A lone aromatic residue, a tyrosine on a strand, stands out in a largely helical patch of the DUF1525 domain-containing protein from a Gammaproteobacteria bacterium. That patch is the target of the nanobody followed here.

Target sequence: MSKVFRLVTVGVLLKLIAIESSASEYPELIEVFVNGSPPVIHHPSIEIHSYNVQNLGLTARTLSSQLSNLESVARRQATQRIEQDFESIKLALQAEIELHLLIDRYEIKTFPVSVVDEHLLIYGHIDIDSILTVWRQSSW

Starting nanobody: QVQLVESGGGLVQAGGSLRLSCAASGSISNIYYMGWYRQAPGKQRELVAAITSVGFIIYADSVKGRFTLSRDNAKNTVYLQMNSLKPEDTAVYYCNVVQVRSYWGQGTQVTVSS

Folding the sequences together gives this model.
């Protein structure tokens, strides 16, 4: 349900403006990047993803720390557990790499930041109302 | 130790919806991965959906667009919203949490009737 717009004087142009306003009421995708726990954001018409940048490298650091702090017998046992959970660990490492690549692709310089429709960077705003306000103003 | 509490399974008609939840408690720092696997009789356990510590969500191709994974960080709980369910979604669904080691729930049965 898009905004209601009153027609004033020009029929074809006003119809086109109303149609475009309805078609662009919400962005399709918002990606939120936070150095810490991101807020829980939901919107019925928008796909929203939230990323914790603080946890980049977490899997590698945790595994390395546990192995370096163990006596040799305990280290072999920890290695066996890592081998048993290999698929899940691989997926976690992949996700951390993909987040790093995403940050590079968007050329993000600082956090927090929200990226709208894969091209508009909004620094310092991670709540839905602020993001939408800036996004709507950017179409001028 | 990590304790997992699963809920939300049951019997539903095809086209229906269910919401699974898995709450993790205990020594829950540094969790790399939380998610759902499923296993139908005679088949291998397969990934359904998971979220990593950085917030990326991974879906199996067979459930994309129908299932939505979400997380409540304050409660250390993940939810699997399953919409447009099909008989082929019938399986035992297991919560999985990975820290240093993997922890598995006891499983919750999902049955989708035609």
């Amino acid at each position: 349900m898009s905004k209601v717009f009153r027609l004033v004087t020009v029929g074809v142009l006003l119809k086109l403006i109303a149609i475009e306003s309805s078609a662009s009421e919400y962005p399709e995708l918002i990606e939120v990047f936070v150095n810490g726990s991101p807020p829980v954001i939901h919107h019925p018409s928008i796909e929203i993803h939230s990323y914790n940048v603080q946890n980049l490298g977490l899997t590698a650091r945790t595994l390395s720390s546990q192995l370096s702090n163990l006596e040799s017998v305990a280290r072999r046992q920890a290695t066996q557990r890592i081998e048993q959970d290999f698929e899940s660990i691989k997926l976690a490492l992949q996700a951390e790499i993909e987040l790093h690549l995403l940050i590079d692709r968007y050329e993000i310089k600082t956090f927090p930041v929200s990226v709208v429709d894969e091209h508009l960077l909004i620094y310092g705003h991670i709540d839905i109302d602020s993001i939408l306000t800036v996004w709507r103003q950017s179409s001028w | 130790q990590v304790q997992l509490v699963e809920s939300g399974g049951g019997l539903v008609q095809a086209g229906g919806s269910l919401r699974l939840s898995c709450a993790a408690s205990g020594s829950i720092s540094n969790i790399y991965y939380m998610g759902w696997y499923r296993q139908a009789p005679g088949k291998q356990r397969e990934l359904v959906a998971a979220i990593t510590s950085v917030g990326f969500i991974i879906y199996a191709d067979s459930v994309k667009g129908r299932f939505t994974l979400s997380r409540d960080n304050a409660k250390n709980t993940v939810y699997l919203q399953m919409n447009s369910l099909k008989p082929e979604d019938t399986a035992v669904y297991y919560c999985n949490v990975v820290q240093v080691r993997s922890y598995w729930g006891q499983g919750t049965q999902v049955t989708v009737s035609s």

Every structure and binding outcome here comes from computation, not experiment. Residues are numbered sequentially along each chain, without an antibody scheme. Each step alters the parent, the best design so far, within its binding loops, the CDRs.

## Step 1: S102Y

Q: What does S102Y do in CDR3?

A: It makes a far poorer predicted binder. S102 hydrogen-bonds through its backbone to the target's D85, while the tyrosine variant cannot be placed reliably. A rigid ring may be hard to accommodate here.

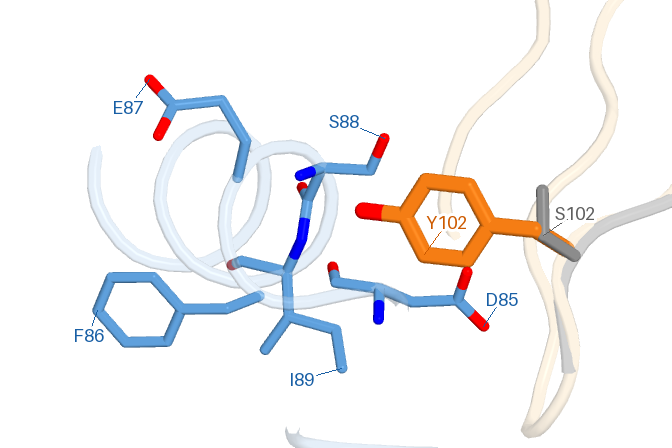
S102Y overlaid on the parent's pose near target D85 and S88, with the old side chain gray, the new one orange and target residues blue. These views use one predicted model apiece and draw its polar contacts as dashes; the text goes by what most predictions agree on, which may be fewer bonds.

## Step 2: S102K

Q: How does lysine, S102K, fare at the same position?

A: Predicted binding is essentially unchanged, and the parent stays. The backbone hydrogen bond gives way to packing and a salt bridge with the target's D85, and the binder's Y32 picks up target I89. One polar link seems to replace another at little net gain.

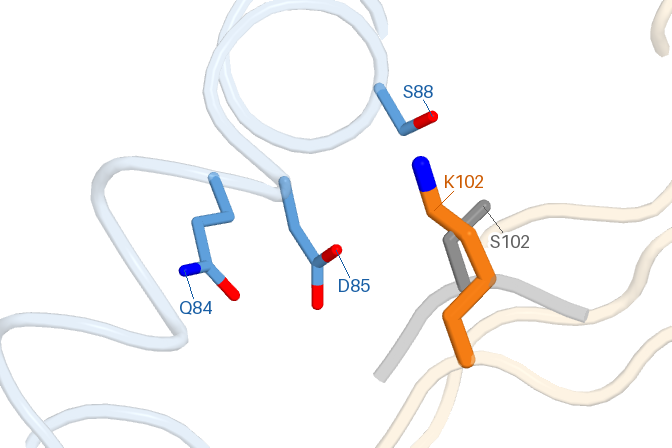
S102K beside target Q84, D85 and S88.

## Step 3: Y33N and T52L

Q: What happens when Y33N in CDR1 joins T52L in CDR2?

A: Predicted binding is sharply reduced. In the parent, Y33 rests against target S88 and L91, and T52 against target A95. The variant has no dependable pose, so the lost ring, the bulkier leucine or both could be responsible.

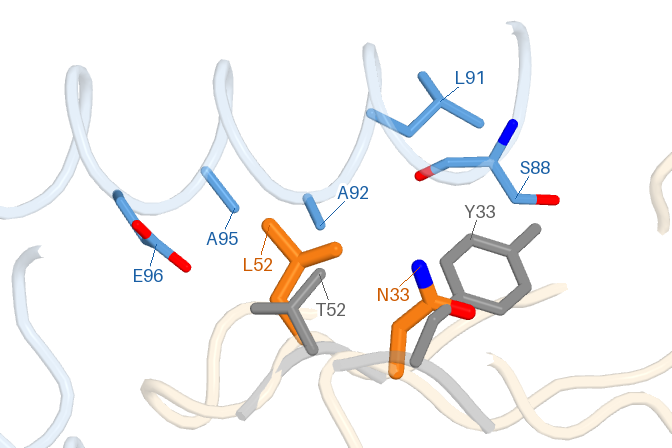
Y33N and T52L overlaid on the parent's pose near target S88, L91 and A95.

## Step 4: Y32R and G55Q

Q: And Y32R in CDR1 with G55Q in CDR2?

A: The pair comes out far behind in the prediction. Y32 lies against target T59, T62 and L63, while G55 only grazes target S50 and Y51. No convincing complex emerges after adding a charge at one site and bulk at the other, and their effects cannot be separated.

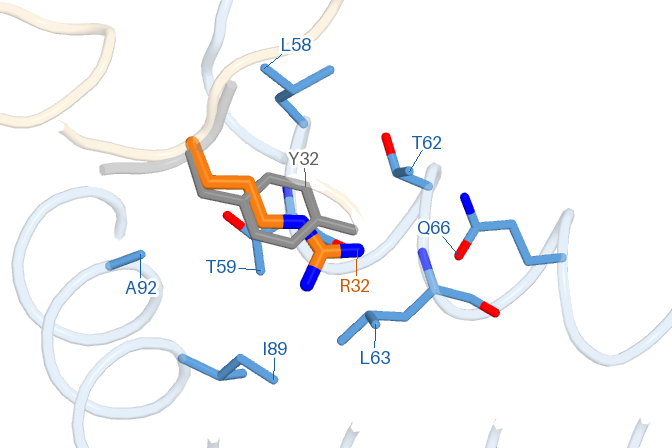
Y32R overlaid on the parent's pose near target T59, T62 and L63.

## Step 5: Y32D and F56L

Q: What comes of replacing rings in CDR1 and CDR2 with Y32D and F56L?

A: This is predicted to weaken binding, and the variant's placement is uncertain. Besides changing Y32, it removes the ring that nestles among target Y51, A95, E98 and L99. Leucine may fill that space less well, or aspartate may be costly to bury.

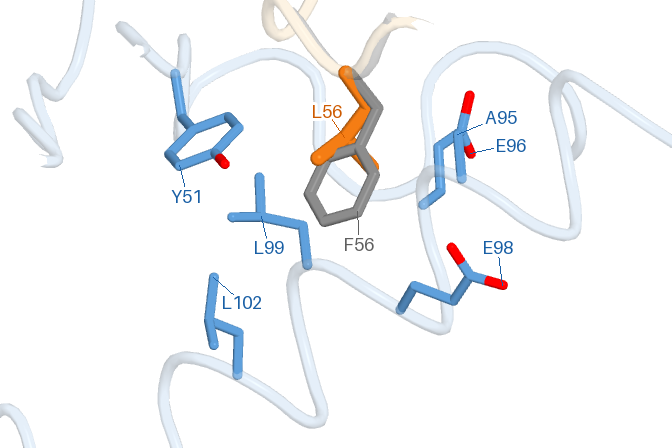
F56L overlaid on the parent's pose near target Y51, A95, E98 and L99.

## Step 6: Y32I

Q: What does Y32I do on its own?

A: It gives a much better predicted binder and becomes the parent. Where tyrosine met target T59, T62 and L63, isoleucine meets L58, T59 and A92. Its compact, nonpolar side chain plausibly fits better between these helical stretches.

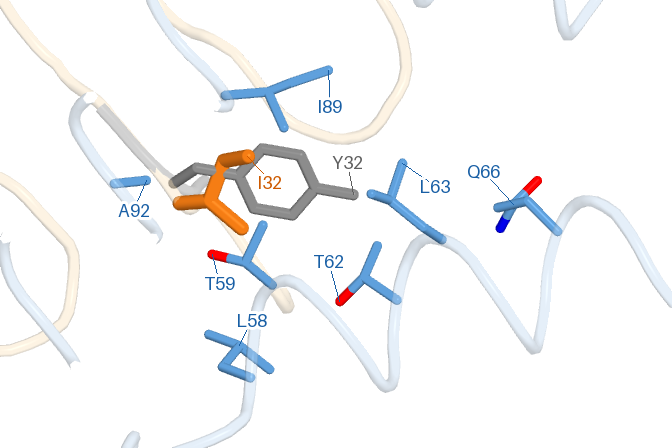
Y32I among target L58, T59, T62, L63 and A92.

## Step 7: Y33Q and S53Y

Q: What if CDR1 gives up a tyrosine and CDR2 gains one, through Y33Q and S53Y?

A: Predicted binding is reduced. Q33 hydrogen-bonds to target S88 but loses L91. Y53 hydrogen-bonds to target E96 and the backbone of N55, G57 and L58, while the binder's V54 loses its packing against N55 and E96. The added polar bonds apparently fail to repay the lost packing.

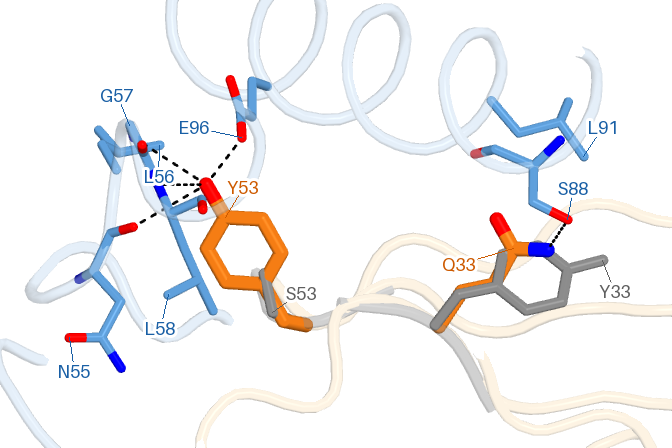
Y33Q and S53Y with target N55, L58, S88, L91 and E96.

## Step 8: S102Y with I32

Q: How does S102Y behave now that the parent carries I32?

A: Again it falls far behind in the prediction. The parent's backbone bond to target D85 is replaced by no trustworthy arrangement. Since lysine is tolerated in step 2, the ring's shape seems a likelier problem than length alone.

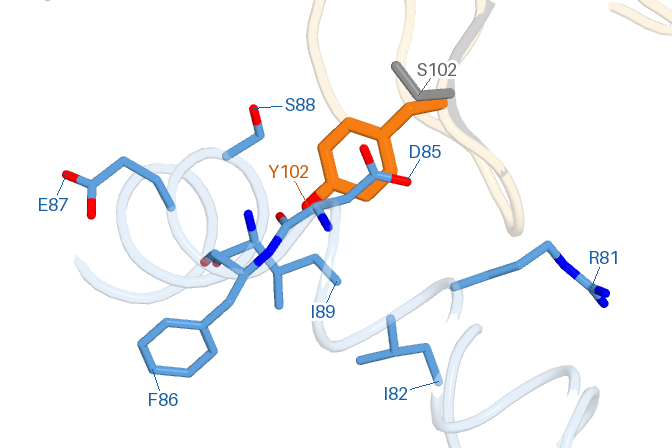
S102Y overlaid on the parent's pose near target R81, D85 and I89.

## Step 9: S53T

Q: What difference does one methyl group, S53T, make in CDR2?

A: The result is a poorer predicted binder. Threonine keeps the backbone bond to target N55, adds another hydrogen bond there and reaches L58. Meanwhile the binder's R101 approaches the target's R81. Repulsion between those positive charges, or crowding by the methyl, could outweigh the gains.

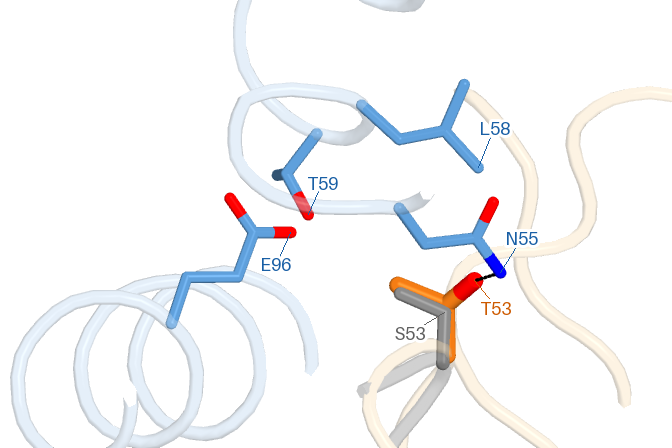
S53T near target N55, L58, T59 and E96.

## Step 10: V54L and F56L

Q: How do the CDR2 leucines of V54L and F56L fare?

A: They are predicted to weaken binding greatly, leaving no reliable pose. V54 pairs backbone to backbone with target N52 and sits among N55, L56, A95, E96 and L99. F56 shares A95 and L99, so changing both probably disturbs a closely fitted unit.

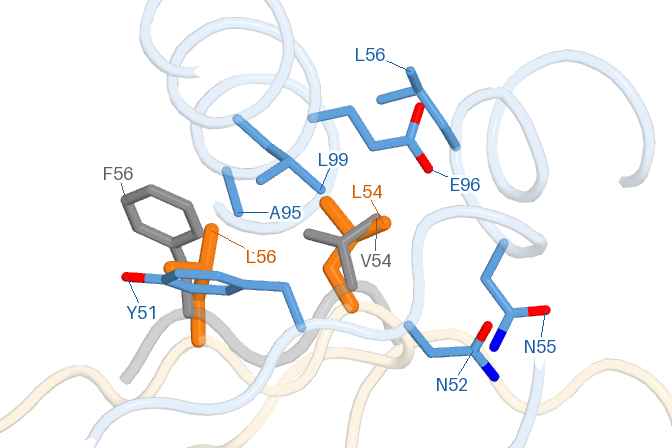
V54L and F56L with target Y51, N52, A95 and L99.

## Step 11: I31R and Y33W

Q: What follows from enlarging CDR1 side chains with I31R and Y33W?

A: Predicted binding drops steeply. In the parent, I31 merely brushes target L58, and Y33 covers target S88 and L91. The variant's position is unresolved, so contacts cannot say whether the charge or the larger ring matters.

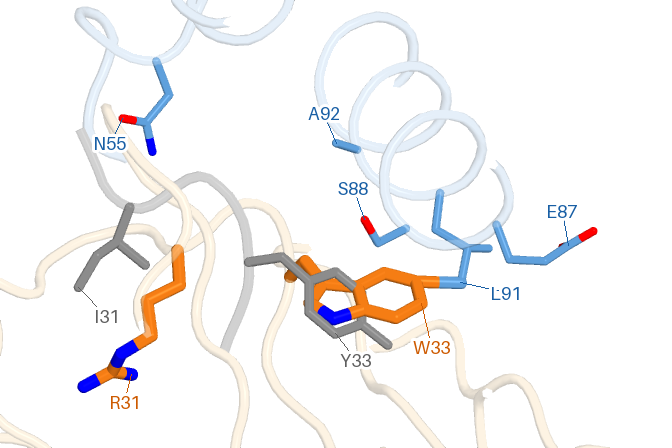
I31R and Y33W with target N55, S88 and L91.

## Step 12: S53I and S102A

Q: What if serines in CDR2 and CDR3 turn nonpolar, as S53I and S102A?

A: This design is a much poorer predicted binder, with no settled pose. Both serines bond through their backbones, S53 to target N55 and S102 to target D85. Those bonds could in principle survive, so crowding by isoleucine is a possible, unisolated cause.

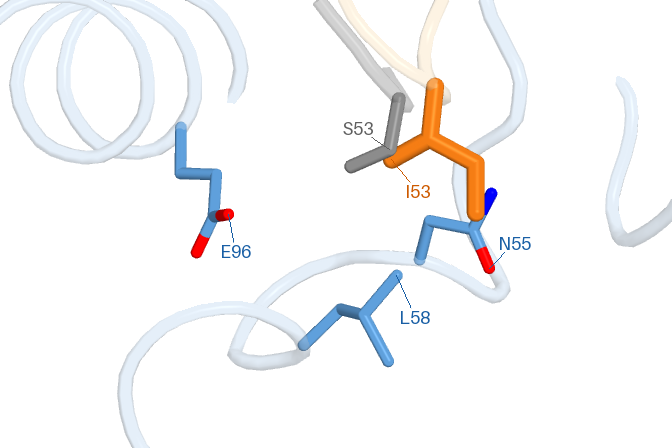
S53I overlaid on the parent's pose near target N55, L58 and E96.

## Step 13: I32N

Q: How does I32N, a polar substitution of similar size, compare?

A: It comes out behind in the prediction. Asparagine still touches target L58 and T59 but loses A92, and the binder's R101 comes against target R81. This supports the idea that position 32 benefits from being nonpolar as well as compact.

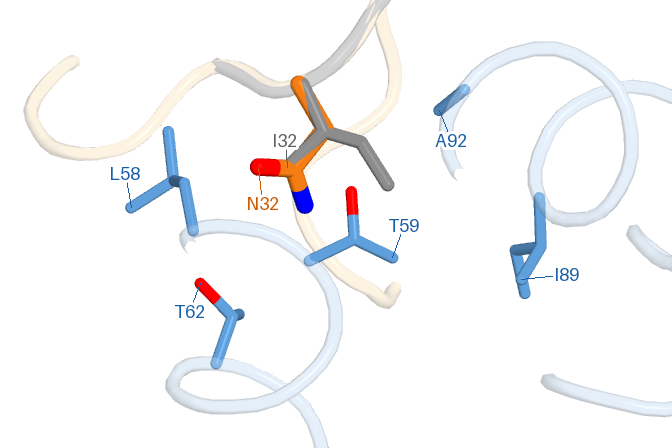
I32N among target L58, T59 and A92.

## Step 14: Y33H and S53T

Q: What happens when Y33H accompanies S53T?

A: Predicted binding is greatly reduced. H33 keeps target S88 but not L91, T53 repeats its step 9 contacts, and the binder's N30 and I32 both leave target L58. Because S53T alone costs less, histidine appears to add to the damage.

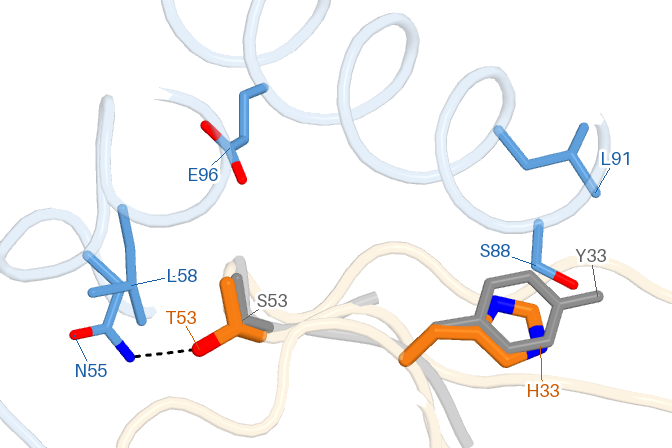
Y33H and S53T with target N55, L58, S88 and L91.

## Step 15: Y33T and S53L

Q: And Y33T with S53L at those same positions?

A: The variant lands far behind the parent in the prediction. T33 only skims target S88 and A92. L53 keeps the backbone bond to target N55 and reaches L58 and T59, while the binder's N30 and I32 lose L58. The leucine may be displacing CDR1 from that surface.

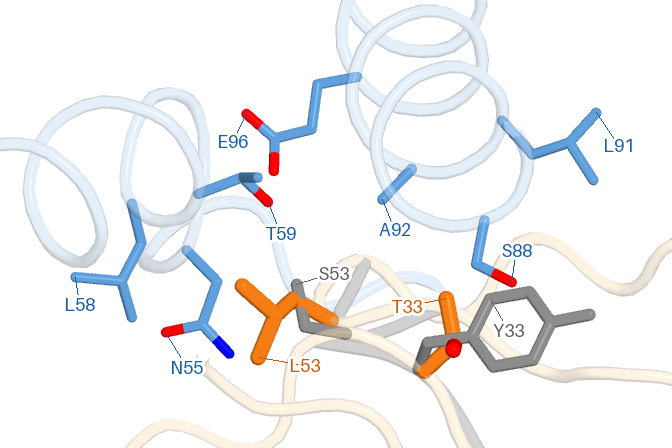
Y33T and S53L with target N55, L58, T59, S88 and A92.

## Step 16: S53G and I58T

Q: What does trimming CDR2 with S53G and I58T do?

A: Predicted binding is greatly improved, and both substitutions are kept. G53 retains the backbone bond to target N55 without serine's packing, and T58 all but leaves target L91. Elsewhere, binder I32 gains target T62, binder V98 gains target D85, and binder V100 moves from target Q66 to R81. Smaller side chains may let the loops settle more favorably, though neither substitution can be credited alone.

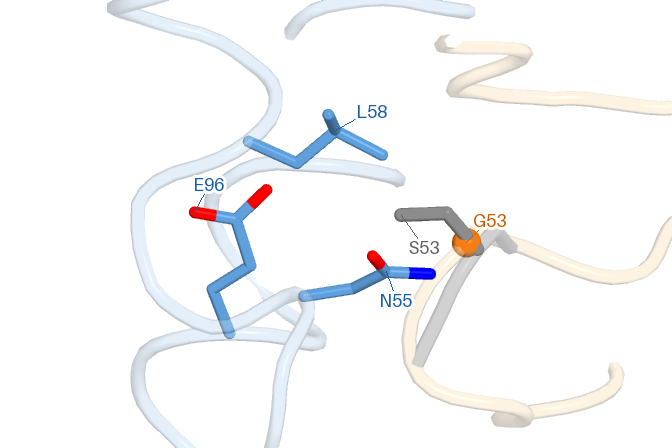
S53G near target N55, L58 and E96.

## What this target wants

The best design overall carries Y32I, S53G and I58T. It is a far better predicted binder than the starting nanobody, with a confidently modelled interface.

Final nanobody: QVQLVESGGGLVQAGGSLRLSCAASGSISNIIYMGWYRQAPGKQRELVAAITGVGFITYADSVKGRFTLSRDNAKNTVYLQMNSLKPEDTAVYYCNVVQVRSYWGQGTQVTVSS

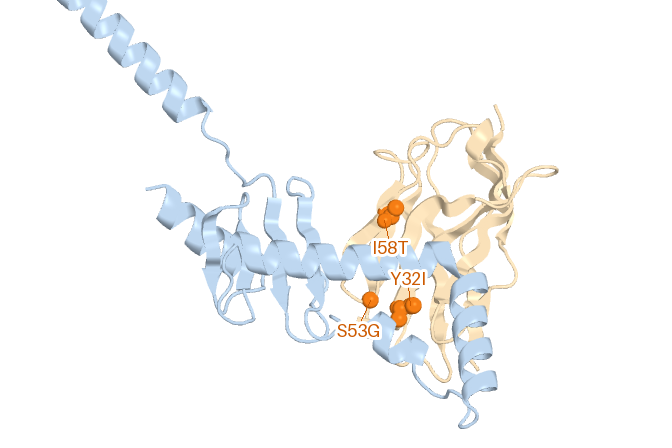
The final complex, with the target pale blue, the binder pale orange and the Y32I, S53G and I58T side chains as orange spheres.

The predictions favor a nonpolar CDR2 core, with V54 and F56 against the target's A95 and L99 and the phenyl ring beside target Y51. Backbone hydrogen bonds from binder positions 53, 54 and 102 reach target N55, N52 and D85, respectively. In CDR1, they favor compact, nonpolar isoleucine at 32 and tyrosine at 33, covering target S88 and L91. The case for positions 33, 54 and 56 rests on paired substitutions.

Position 53 does best small, with glycine favored when paired with threonine at 58, and position 102 accepts serine or lysine. The predictions argue against larger residues at 53, polar ones at 32 and tyrosine at 102, and against gaining hydrogen bonds at the expense of existing packing.